A tyrosine on a β-strand near the start of the target chain marks this site, lying between the rest of that strand and a helical surface where acidic and hydrophobic side chains mix. The target is a type II toxin-antitoxin system RelE/ParE family toxin from Sphingobacteriaceae, possibly one domain of it, and the binder is a 76-residue minibinder.

Target sequence: MNHILRYSPDAETDLDEIDEYYTDISSSVVKNFFKEFFETIAFIEQDPKLFQVRYRGIRIAPMYRYPYGIHYIHNQNSITILRVLHTKRYFK

Starting binder: QRPYRSASWKIALREVDAKGLDPGGPDAEAEFERFFARYTREELRRILASQAEVAGEDDLSEHERAVRRAVLEALQ

Predicted starting complex, target first:
């Protein structure tokens, strides 16, 4: 059963800023970032409870090669991606 | 303040690229349709409004136009 996965406006802004940041470094780096990002999203979709609740009902799925975490909530049949934050900026 | 309130359409473009799909091809178009099938009507309207704040329709690439078509179809 597929969950409805959505991006909050804040998460979209986070991703746009990350896109600009890595694009300024290298087109291959930004492509690799998003490749892993969407692989991590697939893990969340496959098992929304895989990552523990960390704060205020929010779960964090860490990325493997990049120092970012995907902050999300899971309610019934929906998943909302709340933020995509660098590990030094969690809970700011 | 930056006008980029919603970047869902840019995220859809990045997903197609991450899958190695030809952005002008039918497989990319199918991915856009699957991507936007997940959104509510209210969310899709916000995506369109956000896109309009960043660029007019004439400033969009063919790939960006394909994303816009997919969003509009999902609103049907």
């Amino acid at each position: 059963m597929n969950h409805i996965l959505r991006y909050s406006p804040d998460a979209e802004t986070d991703l746009d800023e990350i896109d600009e940041y890595y694009t300024d470094i290298s087109s291959s780096v930004v492509k690799n970032f998003f490749k892993e990002f969407f692989e991590t999203i697939a893990f969340i979709e496959q098992d929304p409870k895989l990552f523990q609740v960390r704060y205020r009902g929010i779960r964090i799925a860490p990325m493997y090669r990049y120092p970012y975490g995907i902050h999300y909530i899971h309610n019934q049949n929906s998943i909302t991606i709340l933020r995509v934050l660098h590990t030094k900026r969690y809970f700011k | 303040q930056r006008p980029y309130r919603s970047a869902s359409w840019k995220i859809a473009l990045r997903e197609v690229d991450a899958k190695g799909l030809d952005p002008g091809g039918p497989d990319a178009e199918a991915e856009f349709e699957r991507f936007f099938a997940r959104y509510t009507r209210e969310e899709l309207r916000r995506i369109l409004a956000s896109q309009a704040e960043v660029a007019g329709e004439d400033d969009l690439s063919e790939h960006e136009r394909a994303v816009r078509r997919a969003v509009l179809e999902a609103l049907q």

All structures and binding outcomes here come from computation, and none is measured.

That tyrosine is the target's Y7. At the start, the binder's first helix lies across the target's helical surface, from E12 to F38, while its second helix and the residues just beyond meet the target's R6, Y7 and E45. Each step makes one or more substitutions in the template, meaning the best design so far, and is judged against it.

Following E15->R, the complex with the target is predicted to be less stable. The binder's E15, in the first helix, rests against the target's F38, and the arginine variant has no reliable pose. Reversing the charge near the target's K31 and K35 may be unfavorable, though the one known contact does not establish that. The template keeps E15.

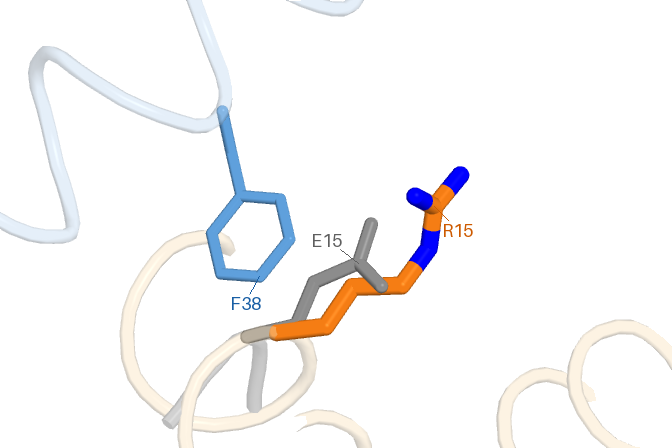
E15->R beside the target's F38, with the old side chain gray, the new one orange and target residues blue, as in all close-ups. Only one of the repeated predictions is pictured each time, with dashes for its possible hydrogen bonds; the text goes by what most predictions agree on, which may be fewer bonds.

For S6->F, the computed result is essentially no change from the template. The binder's S6, in the opening loop, hydrogen bonds to the target's E12, whereas phenylalanine lies against the target's L15 and D16. The binder's A7 loses its backbone hydrogen bond to E12, and its R38 gains one to the target's R6. New packing seems to offset lost polar contacts, and S6 stays.

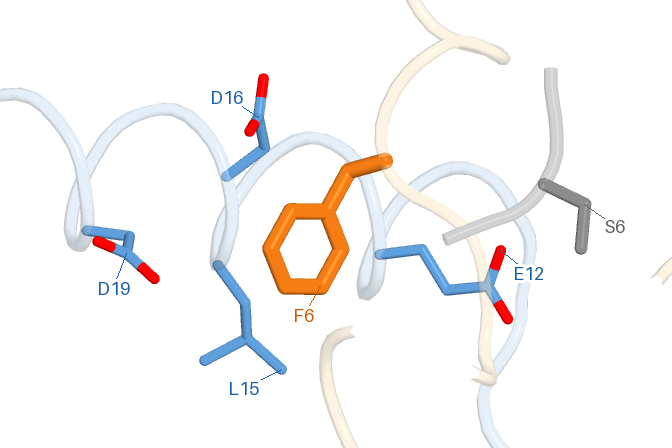
S6->F with the target's E12, L15, D16 and D19, the old binder laid onto the new pose.

The predicted binding outcome for I11->K, relative to the template, is a large loss. The binder's I11 sits in the first helix, nestled among the target's Y7, E12, L15 and F38. With lysine, no dependable placement emerges. The likely cost is putting a charge into a mostly nonpolar patch, which the nearby E12 apparently cannot compensate for. I11 is retained.

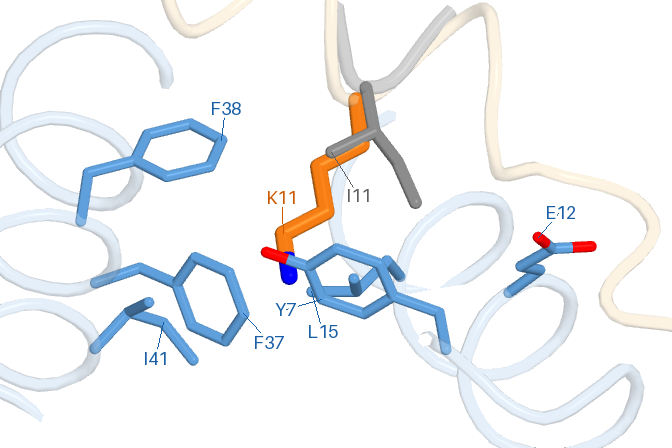
I11->K with the target's Y7, E12, L15, F37, F38 and I41, the variant laid onto the earlier design's pose.

Once F35->L is in the sequence, affinity is expected to be much lower. The binder's F35, in the second helix, leans on the target's Y7, and the leucine variant cannot be positioned with confidence. Leucine is still hydrophobic, so the reach or flat face of the ring probably matters here, either against Y7 or within the binder's own fold. The template keeps F35.

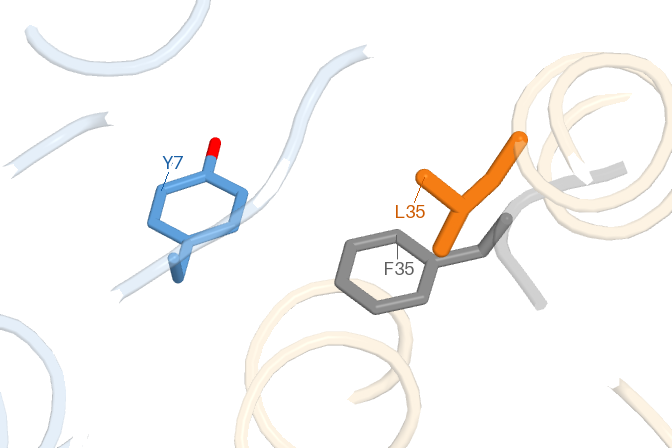
F35->L next to the target's Y7.

On this prediction, R14->K would make binding weaker. From the first helix, the binder's R14 forms a salt bridge with the target's D19, hydrogen bonds to T23 and lies against V30 and F34. The lysine variant's pose is uncertain. Charge alone seems insufficient: arginine's longer side chain ends in a flat group that can donate hydrogen bonds in several directions while packing against nonpolar neighbors. R14 remains.

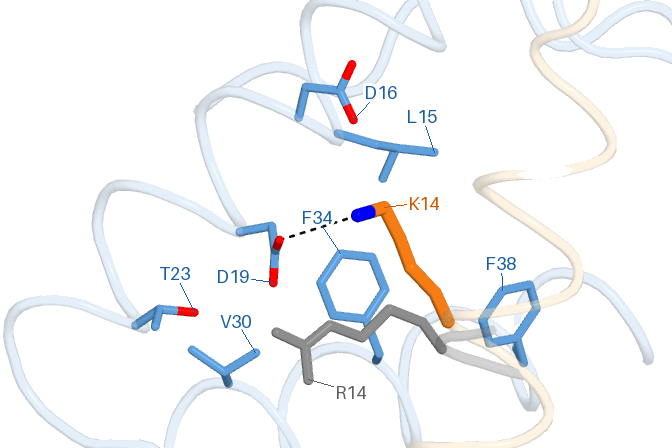
R14->K among the target's L15, D16, D19, T23, V30, F34 and F38.

Following A7->T, the modelled complex is about equally stable. The binder's A7, just before the first helix, touches the target's E12 and hydrogen bonds to it through the backbone. Threonine preserves that bond, adds one to the backbone of E12 and packs against the target's D16. There appears to be room for a small polar side chain but little reward for it, and A7 stays.

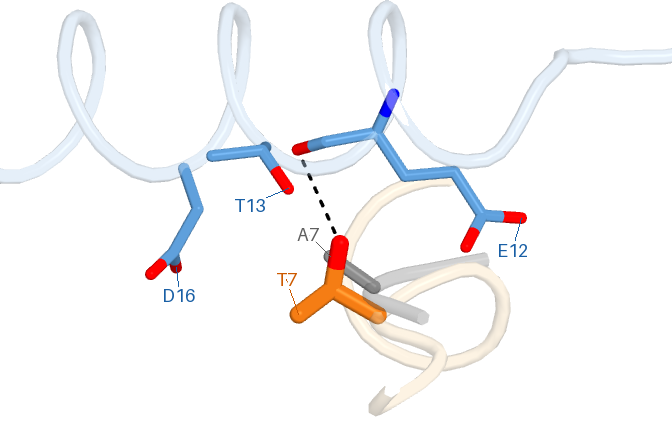
A7->T near the target's E12, T13 and D16.

For R38->W, the computed result is a regression from the template. The binder's R38, at the end of the second helix, makes a salt bridge with the target's E45. Tryptophan cannot supply that pairing, and the variant finds no settled pose. Either the missing charge or a rigid, bulky ring beside the target's strand could be responsible, and this step cannot separate them. The substitution is dropped.

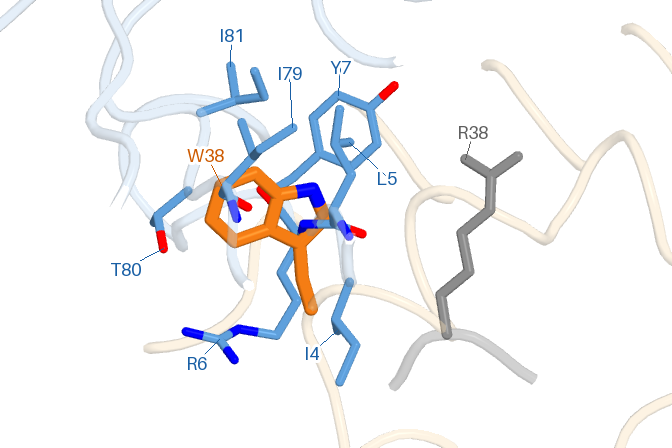
R38->W with the target's I4, L5, R6, Y7, I79, T80 and I81, the variant laid onto the earlier design's pose.

The predicted binding outcome for Y4->H, R5->V, A18->F and F35->L together is a loss. The binder's Y4 and R5, in the opening loop, have no steady hold on the target. Its A18, in the first helix, only grazes the target's F34, K35 and F38, and its F35 rests on Y7. The variant's placement is unreliable. F35->L is damaging alone and plausibly contributes, but the other effects cannot be disentangled. None is carried forward.

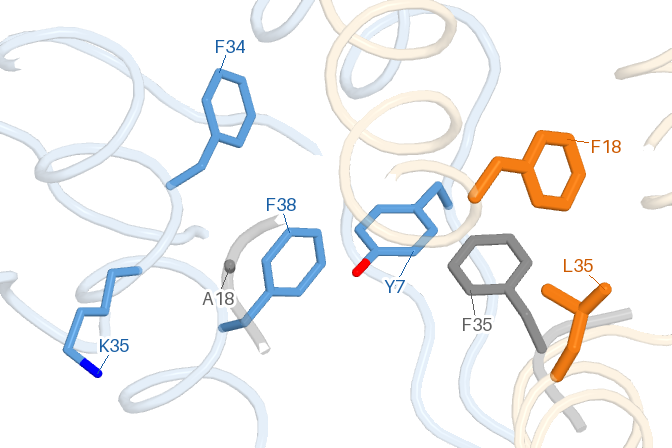
A18->F and F35->L with the target's Y7, F34, K35 and F38, the variant laid onto the earlier design's pose.

Once Y4->N is in the sequence, the expected affinity is lower. The binder's Y4 has no persistent target contact, yet the asparagine variant lacks a convincing pose. The contacts do not explain this, although the tyrosine might help organize the opening loop. The template keeps Y4.

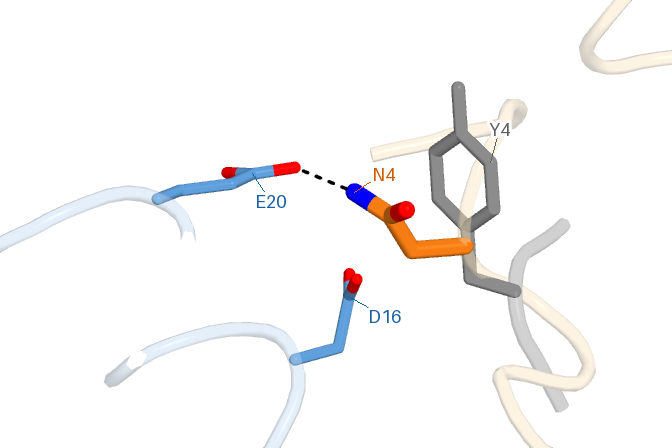
Y4->N with the target's D16 and E20.

On this prediction, S8->W would weaken binding. The binder's S8 begins the first helix and hydrogen bonds to the target's E12. With tryptophan, the model cannot place the binder securely. A large ring in place of a small hydroxyl probably both forfeits that bond and crowds the approach to E12. S8 is retained.

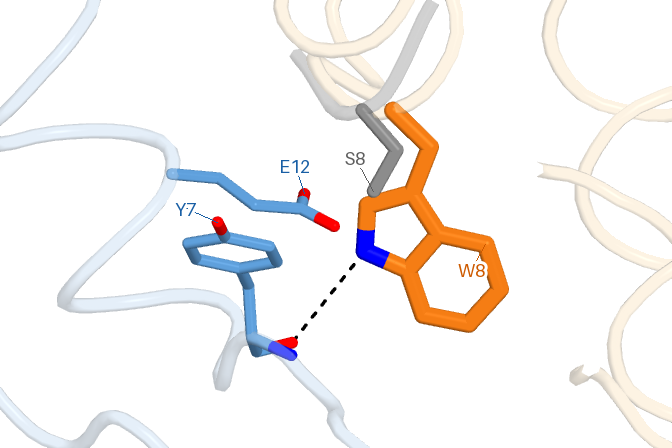
S8->W beside the target's Y7 and E12.

Following R2->T, R5->D, R14->S and D17->E together, the complex is predicted to be far less stable. The binder's R2 and R5 are loop residues with no steady target partners, but its R14 engages the target's D19, T23, V30 and F34, and its D17, also in the first helix, pairs with the target's K31. No trustworthy pose results. Shortening R14 is a natural suspect, but the set also makes the binder considerably more negative against an acidic patch, so no single substitution can be blamed. All are discarded.

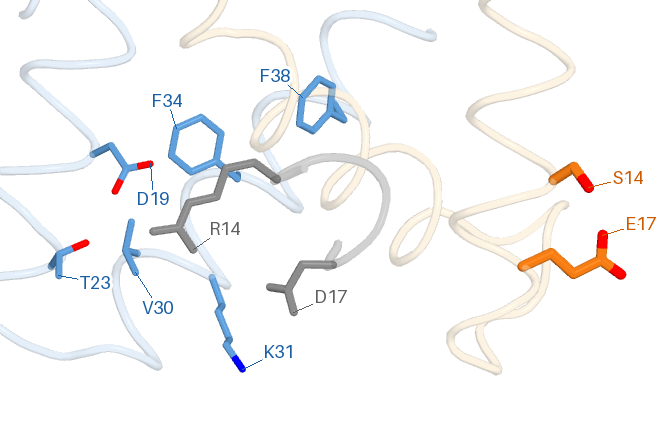
R14->S and D17->E with the target's D19, T23, V30, K31, F34 and F38, the variant laid onto the earlier design's pose.

For R38->G, the computed result is an improvement on the template. The salt bridge to the target's E45 disappears, and glycine only brushes the target's I4, L5 and R6. The binder's A7 also loses its backbone hydrogen bond to the target's E12. These contacts do not account for a gain, though glycine may let the helix end settle more easily against the strand. The salt bridge is evidently dispensable here, which points toward bulk as the trouble with tryptophan. The G38 design becomes the template.

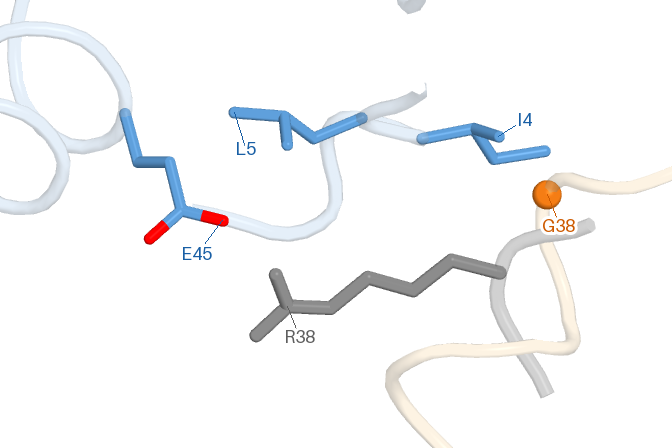
R38->G with the target's I4, L5 and E45.

The predicted binding outcome for Y4->P is a large loss against the new template. Here the binder's Y4 makes only glancing contact with the target's E12 and T13, and the proline variant has no well-defined pose. As with asparagine, lost contacts explain little. Both substitutions may disturb the loop's shape, and proline, directly after the binder's P3, would also restrict the backbone. Y4 stays.

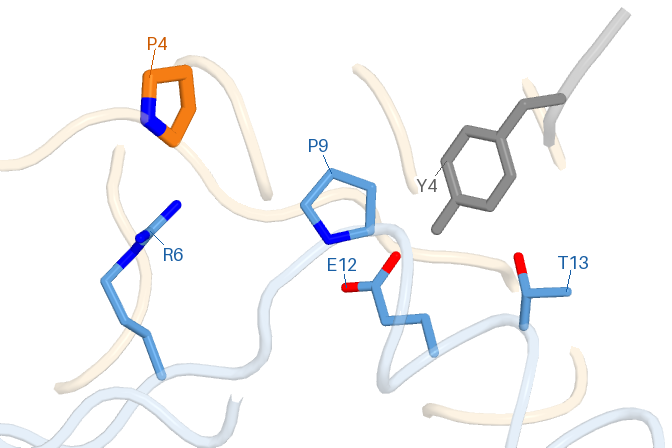
Y4->P with the target's R6, P9, E12 and T13, the variant laid onto the earlier design's pose.

Once R14->H is in the sequence, affinity is expected to be much lower. In this template the binder's R14 still pairs with the target's D19 and lies against V30 and F34. The histidine variant cannot be placed reliably. Histidine is shorter and mostly uncharged at neutral pH, so together with lysine it suggests that this position needs arginine's combination of reach, charge and shape. The template keeps R14.

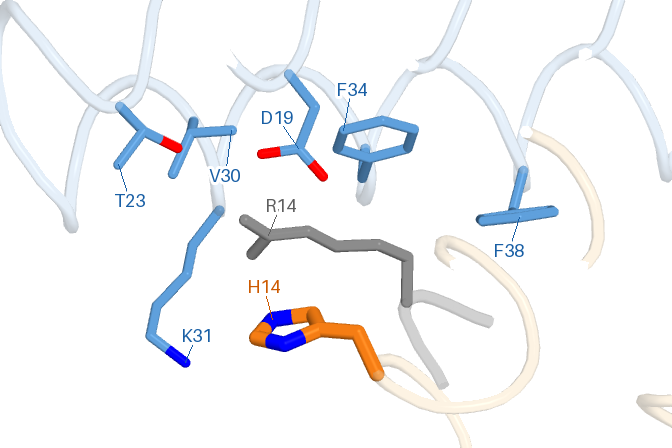
R14->H with the target's D19, T23, V30, K31, F34 and F38, the variant laid onto the earlier design's pose.

On this prediction, G38->R, T40->S, E73->R and A74->L together would make binding much stronger. The restored R38 regains its salt bridge with the target's E45. Both it and S40, a loop position with no steady contact as threonine, now form backbone-to-backbone hydrogen bonds with the target's L5, much as a neighboring β-strand would. Between them, the binder's Y39 settles onto the target's L5 and Y7, and its A7 recovers the backbone bond to E12. Meanwhile the binder's F35 leaves the target's Y7, and its E43 loses a salt bridge with the target's R6. Positions 73 and 74, in the fourth helix, have no steady target contact before or after.

The strand pairing is a plausible source of the gain, but no one substitution can take the credit. Since glycine outperforms arginine in the earlier setting, the value of R38 seems to depend on the rest of the sequence. The whole set enters the template.

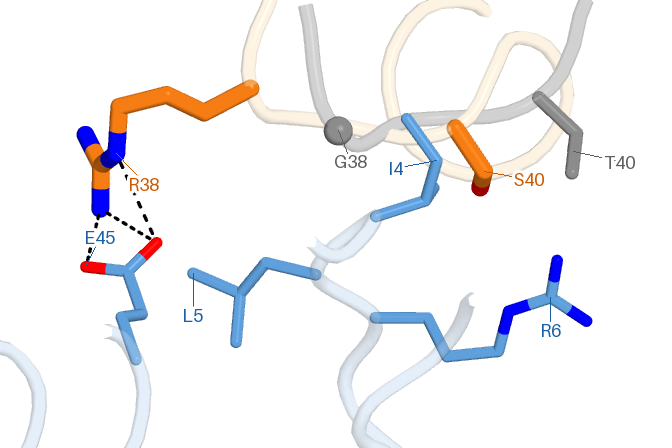
G38->R and T40->S with the target's I4, L5, R6 and E45, the old binder laid onto the new pose.

Following Y39->L, the modelled complex is far less stable. The binder's Y39, in the loop between the second and third helices, covers the target's L5 and Y7, and the leucine variant yields no credible pose. A broad aromatic ring probably fills this surface and steadies the adjacent backbone pairing in a way that a smaller, branched side chain cannot. Y39 is retained.

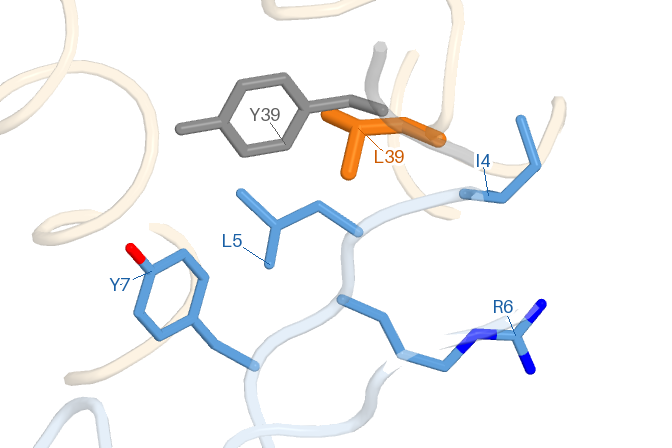
Y39->L with the target's I4, L5, R6 and Y7, the variant laid onto the earlier design's pose.

For E43->N, the computed result is a large improvement on the template. The binder's E43, in the third helix, packs against the target's Y7 and hydrogen bonds to its backbone, but it also holds a negative charge close to the target's E12. Asparagine keeps both Y7 contacts, adds packing against the target's R6 and carries no charge, so relief of repulsion is the likely benefit. Elsewhere, the binder's S8 hydrogen bonds to E12 again and its R46 meets the target's P9, while its S6 and A7 lose their bonds to E12 and its I11 comes away from the target's F38. N43 is carried forward.

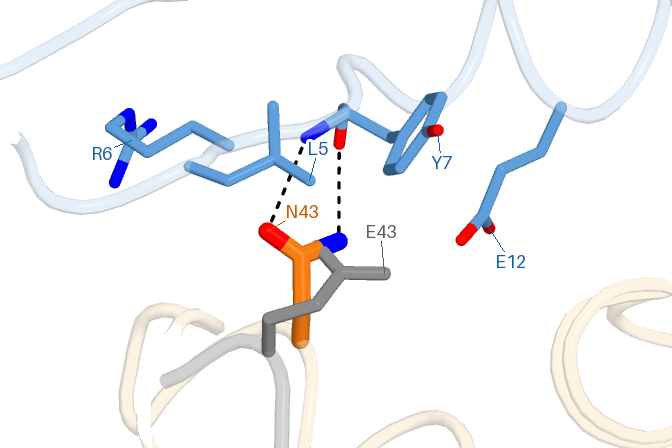
E43->N with the target's L5, R6, Y7 and E12.

This design is the best overall, with a confidently modelled interface and predicted binding far stronger than at the start. It differs from the starting binder by T40->S, E43->N, E73->R and A74->L.

Final binder: QRPYRSASWKIALREVDAKGLDPGGPDAEAEFERFFARYSRENLRRILASQAEVAGEDDLSEHERAVRRAVLRLLQ

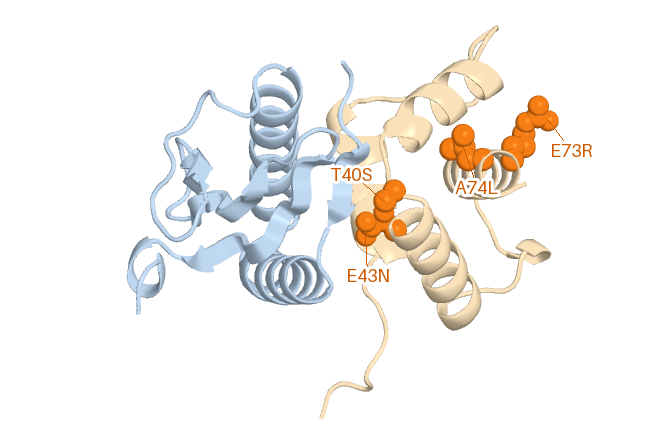
The whole final complex, with the target pale blue, the binder pale orange and the side chains that differ from the start as orange spheres.

The predictions favor a binder that holds both the target's strand and its helical surface. Along the strand, they favor backbone pairing from the binder's R38 and S40 to the target's L5, an aromatic ring at binder position 39 over L5 and Y7, and a neutral amide at 43 that hydrogen bonds to the backbone of Y7. Around these, the final model pairs the binder's R38 with the target's E45, its E42 with R6 and its R46 with E12, though those salt bridges are not individually shown to be necessary.

On the helical surface, the predictions favor a hydrophobic side chain at binder position 11 against the target's L15, arginine at 14 reaching D19, V30 and F34, a small hydrogen-bonding residue at 8 beside E12, and glutamate over arginine at 15 next to F38. The binder's K10 complements the target's D16 and D19, and its D17 complements K31. Binder positions 6 and 7 tolerate the substitutions tried, while Y4 and F35 are worth keeping despite having no steady target contact in the final model. The predictions disfavor lysine at binder position 11, shorter stand-ins for R14, tryptophan at 8 or 38, leucine in place of the rings at 35 and 39, and a negative charge at 43 close to the target's E12.